Student: The target is a DUF2059 domain-containing protein from Zoogloea sp.: MKHVSLLVATLLLGTSAFAAPPSTESLNQLLVATRMERSIGVAQQSLEQAVRNSINQGLQGKALTPQGQKVVDKFNSEAGAIIRKEINWADLKGAYMKLYAETFTQEEVDGLLAFYRSPAGVALLEKMPQVTQKSAAITQQRIAPLVEKLKASMAKTVEDAKAAK

The starting design is a 63-residue minibinder: SDERARRRREFLDRVADGSKEIAAVFAHIARQFGLPGALRLGRRLVRRLLEAAEVLADIIEDD

How does it sit on the target?

Tutor: Every structure and binding outcome here comes from computation, not measurement. The binder lays two helices against a mostly helical site. Along the first, its F11 meets target G58 and L59, its V25 and F26 meet target L47, and its F33 meets target M36, I40 and Y96. The second covers a largely hydrophobic strip including target V71, F75 and I83, then ends in a loop near target K62 to G68.

Student: With that design as the incumbent, is binding diminished in the R14Y, G18T variant?

Tutor: Yes, it is predicted to be greatly diminished. In the first helix, binder R14 hydrogen-bonds to the backbone of target G58, while binder G18 just grazes target S54 and Q57. The variant cannot be placed reliably, so its contacts are unknown. Losing the bond or crowding the glycine's space could be responsible, but the mutations are not tested separately.

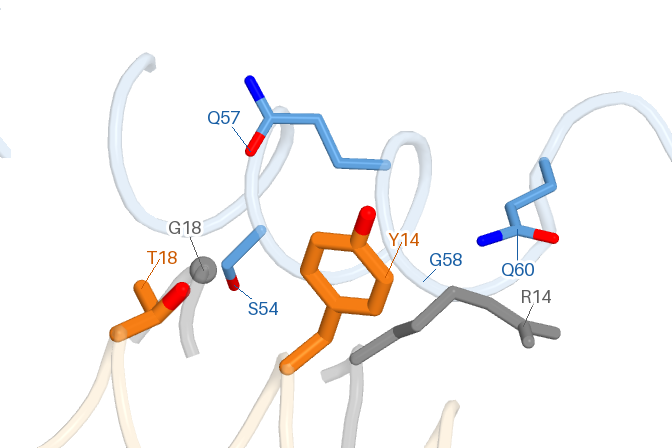
R14Y and G18T beside target S54, Q57, G58 and Q60, with old side chains gray, new ones orange and target residues blue. Each close-up shows one of several predicted models, with close polar atoms joined by dashes; only those that persist from model to model count as bonds in the text.

Student: Which binds more tightly, the A52L variant or the incumbent?

Tutor: Neither; they look equivalent in the predictions. In the second helix, alanine rests on target F75. Leucine also reaches target V71, but binder V55 loses its contact with that valine, so the extra bulk may simply trade one contact for another.

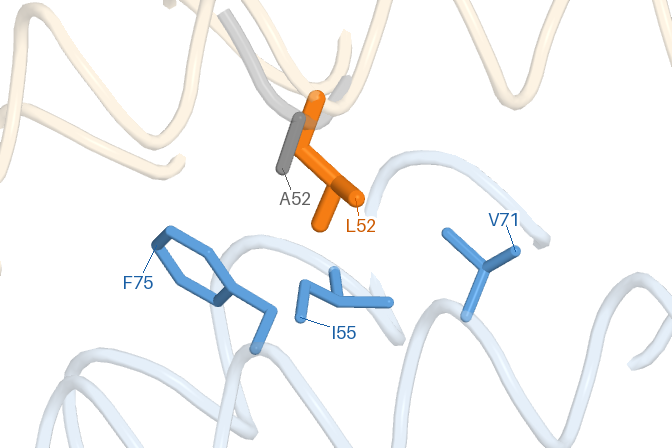
A52L with target I55, V71 and F75.

Student: Should I expect I59Y to leave binding intact, or change it?

Tutor: Expect a change for the better, which makes this variant the incumbent. In the binder's terminal loop, both residues lie against target Q67 and G68, but with tyrosine the backbone also hydrogen-bonds to target T65. Nearby, binder L56 gains target L64 and V71. The loop may settle more comfortably without isoleucine, which branches close to the backbone.

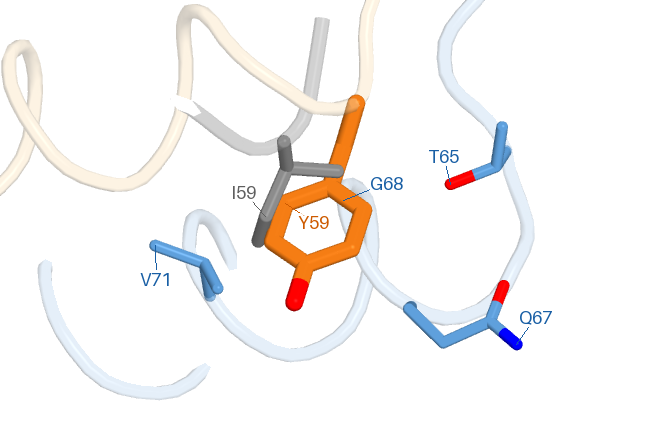
I59Y with target T65, Q67, G68 and V71.

Student: Is binding diminished by F11I together with F33L?

Tutor: Yes, predicted binding falls sharply. At one end of the first helix, isoleucine only brushes target G58, where phenylalanine covered G58 and L59. At the other, leucine keeps the backbone hydrogen bond to target Y96 but gives up the packing against target M36, S39, I40 and Y96. Both smaller side chains seem to leave surface uncovered, though their shares of the loss are unknown.

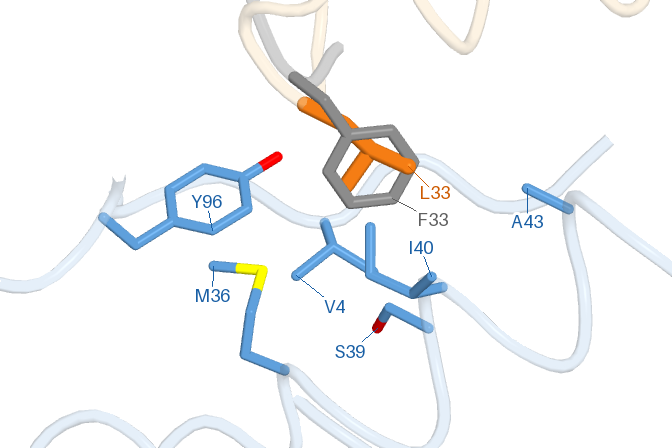
F33L with target M36, S39, I40, A43 and Y96.

Student: Compare the E21K variant with the incumbent: which binds more tightly?

Tutor: They are modelled as about equal. Binder E21, midway along the first helix, touches target A50 and hydrogen-bonds to target N53. Lysine makes no lasting contact, which suggests those interactions contribute little.

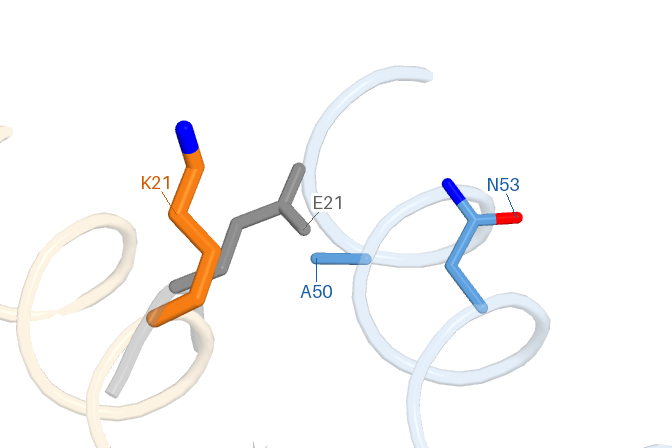
E21K with target A50 and N53.

Student: Does D17E leave binding intact, or change it?

Tutor: It leaves predicted binding intact. Binder D17, in the first helix, hydrogen-bonds to target Q57, which the longer glutamate hardly meets. That bond looks dispensable, perhaps because water can replace it.

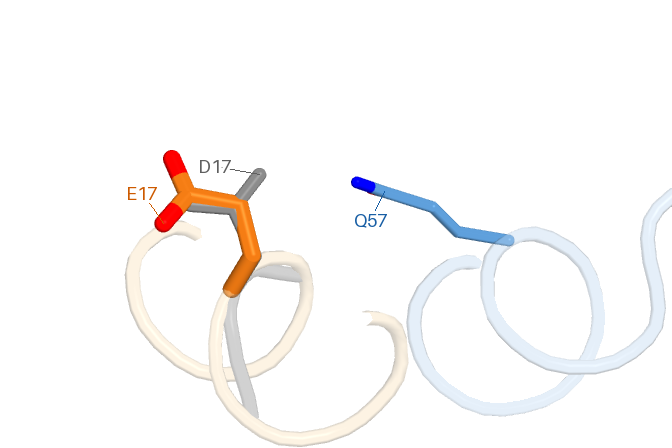
D17E with target Q57.

Student: Is binding diminished in the Y59N variant?

Tutor: No, it is computed to be undiminished. Asparagine loses the ring's contact with target Q67, but keeps the backbone hydrogen bonds to target T65 and bonds to it through its side chain too. The loop apparently has no need of an aromatic ring.

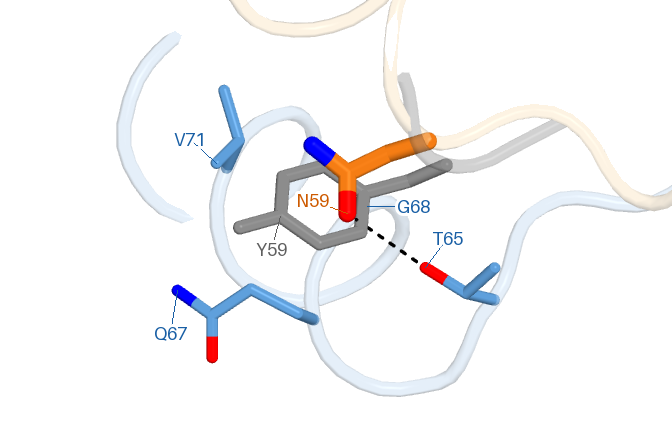
Y59N with target T65, Q67, G68 and V71.

Student: Which holds the target more tightly, the D17S, L41K variant or the incumbent?

Tutor: Neither has a predicted edge. Serine drops the hydrogen bond to target Q57. In the second helix, binder L41 lies against target E86 and I87; lysine leaves the isoleucine and forms a salt bridge with the glutamate, as does binder R44. Packing on target I82 also recedes, so charge pairing may be offsetting lost hydrophobic contact.

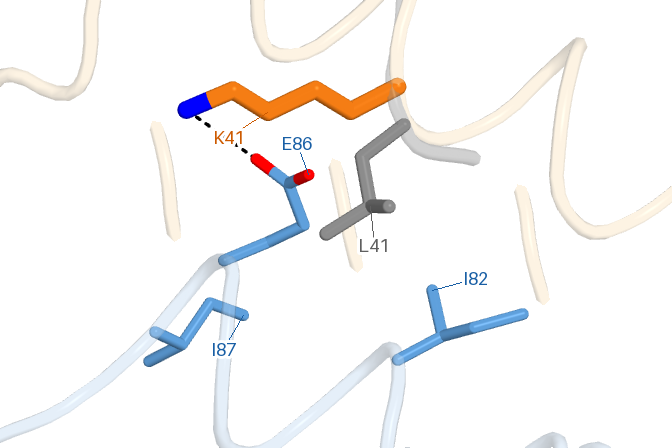
L41K with target I82, E86 and I87.

Student: Should I expect Y59L to alter binding?

Tutor: Expect it to stay intact. Like tyrosine, leucine lies against target Q67 and G68 and keeps the backbone bonds to target T65. Tyrosine, asparagine and leucine all allow those bonds and fare alike, which suggests that backbone fit matters more here than side-chain polarity.

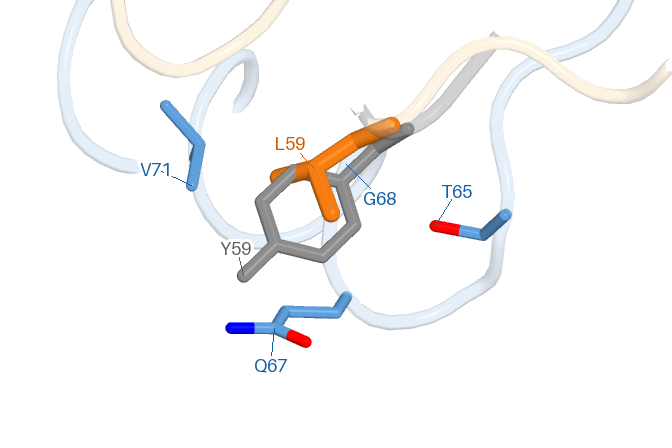
Y59L with target T65, Q67, G68 and V71.

Student: Is binding diminished in the L49T variant?

Tutor: No, it is predicted to be enhanced, and L49T joins I59Y in the incumbent. In the second helix, threonine touches target I55 and F75 just as leucine does. Binder V15 gains target I55, while binder F33 loses its packing on target Y96. A smaller residue might let the helices settle differently, but the contacts do not clearly explain the gain.

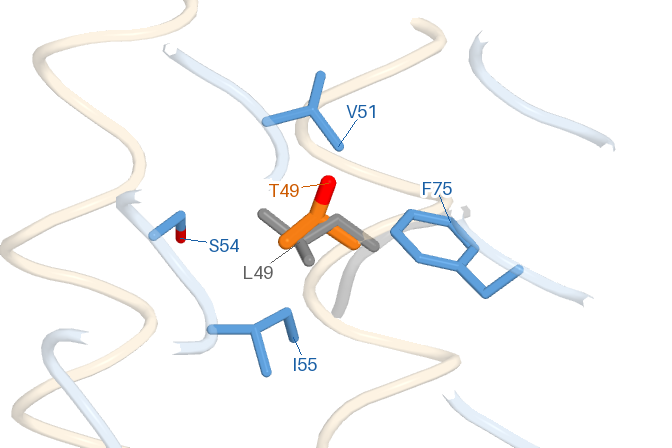
L49T with target V51, S54, I55 and F75.

Student: Compare the F26A, F33W variant with that incumbent: which binds more tightly?

Tutor: The variant is predicted to, so both first-helix mutations are carried forward. Alanine gives up phenylalanine's contact with target I83 and scarcely reaches target L47, while binder L41 picks up target L47 and binder I29 gains target I87. Tryptophan keeps target M36, S39 and I40, and exchanges packing on target A43 for Y96. Relieved crowding in the middle, a broader ring at the end, or both could account for the gain.

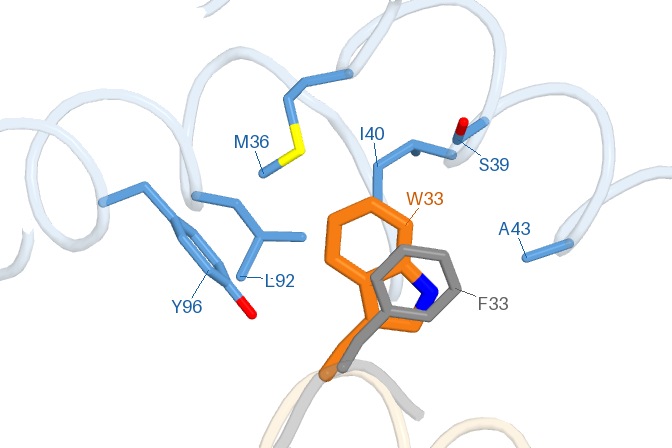
F33W with target M36, S39, I40, A43, L92 and Y96.

Student: Would E21L leave binding intact, or change it?

Tutor: Modelled binding stays intact. Leucine keeps glutamate's contact with target A50 but cannot make its hydrogen bond to target N53. As with lysine, losing that bond seems to cost little.

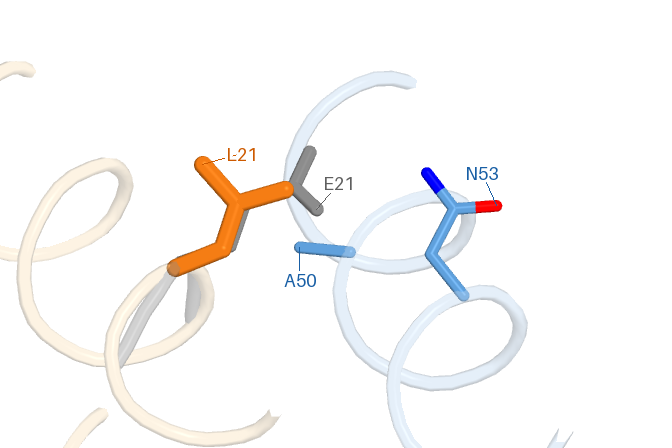
E21L with target A50 and N53.

Student: Is binding diminished with Q32R and W33F?

Tutor: No, the prediction is about the same. Binder position 32 stays peripheral, with glutamine skimming target Y96 and arginine target S39. The restored phenylalanine still covers target M36, S39 and I40. Either ring appears to serve, which hints that F26A mattered in the earlier pair, although Q32R prevents a clean comparison.

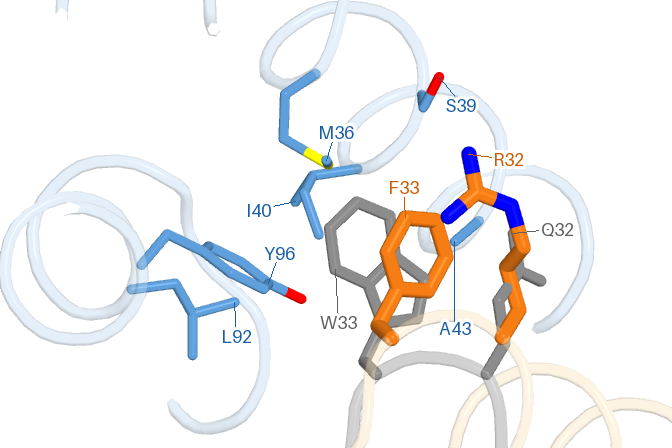
W33F and Q32R with target M36, S39, I40, A43, L92 and Y96.

Student: Between the L35V variant and the incumbent, which binds more tightly?

Tutor: Neither, as modelled. Binder L35 sits in the loop between the helices, against target L92. Valine reaches the same residue, so a shorter hydrophobic side chain seems sufficient.

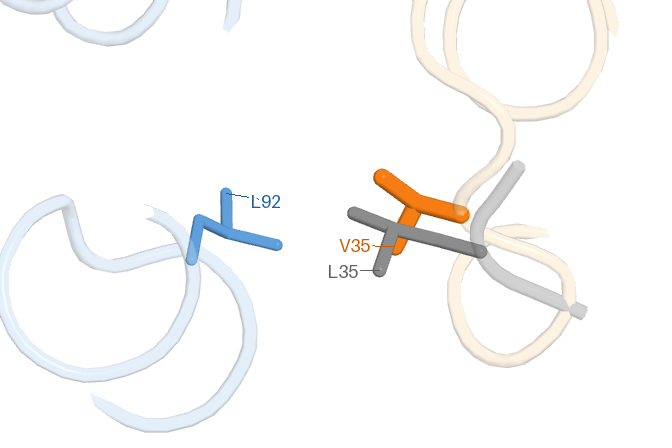
L35V with target L92.

Student: Should I expect D17H to preserve binding, or change it?

Tutor: Expect it to be preserved. Histidine only grazes target Q57, and the hydrogen bonds to that glutamine from binder D17 and the backbone of binder R14 disappear. Together with the glutamate and serine variants, this points to a tolerant position.

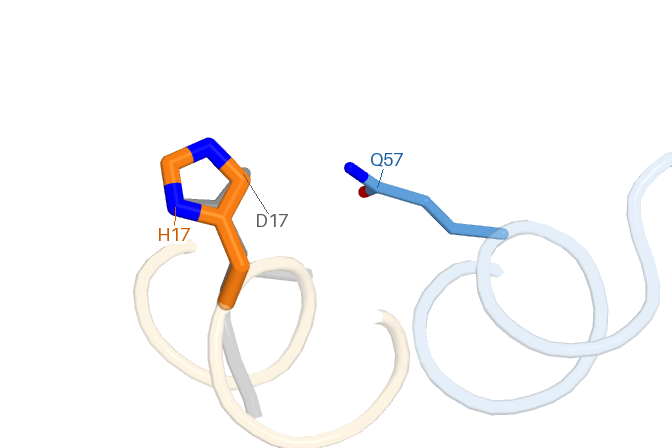
D17H with target Q57.

Student: Is binding diminished in the R14V, V15H variant?

Tutor: Yes, it is predicted to be weaker. Valine at binder position 14 still touches target G58 and Q60, but arginine's hydrogen bonds to target Q57 and G58 are gone. Next door, histidine bonds to the backbone of target I55, while the binder's backbone bond to target S54 is lost. Binder R48 and T49 also lose target F75. The missing arginine or the bulkier, more polar histidine could be the cause; neither is tested alone.

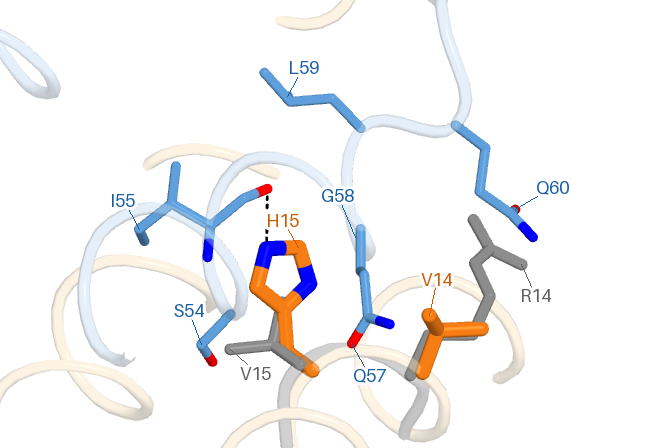
R14V and V15H with target S54, I55, Q57, G58, L59 and Q60.

Student: Which design comes out best overall?

Tutor: The one carrying F26A, F33W, L49T and I59Y, which has a confidently modelled interface and is predicted to bind far better than the start: SDERARRRREFLDRVADGSKEIAAVAAHIARQWGLPGALRLGRRLVRRTLEAAEVLADYIEDD

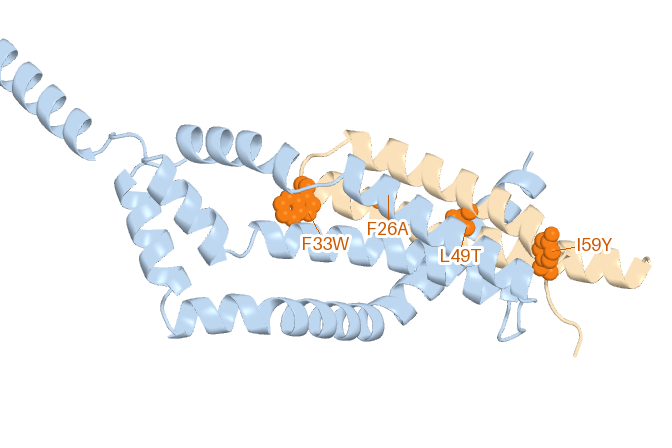
The whole final complex, with the target pale blue, the binder pale orange and the side chains of F26A, F33W, L49T and I59Y as orange spheres.

Student: What does this target want from a binder?

Tutor: The predictions favor a long hydrophobic face, with binder I22, V25, I29, L45 and L56 covering the target surface around L47, V51, I55, V71 and I83. That comes from the modelled contacts, since those binder positions are never varied. Within this face, more bulk is no guarantee of tighter predicted binding: threonine beats leucine at 49, alanine suffices at 52, and alanine at 26 is favored in combination with W33.

At the ends of the binder's first helix, they favor keeping F11 against target G58 and L59, and phenylalanine or tryptophan at 33 against target M36 and I40. Binder position 59 is best given a residue that lets its backbone bond to target T65, such as tyrosine, asparagine or leucine. Binder positions 17, 21 and 35 tolerate the substitutions tried, as do 32 and 41 within paired mutations.

The predictions argue against isoleucine at 59, against shrinking the aromatics at 11 and 33 together, and against replacing R14 while enlarging V15 or G18, where the binder runs close to target S54 through Q60.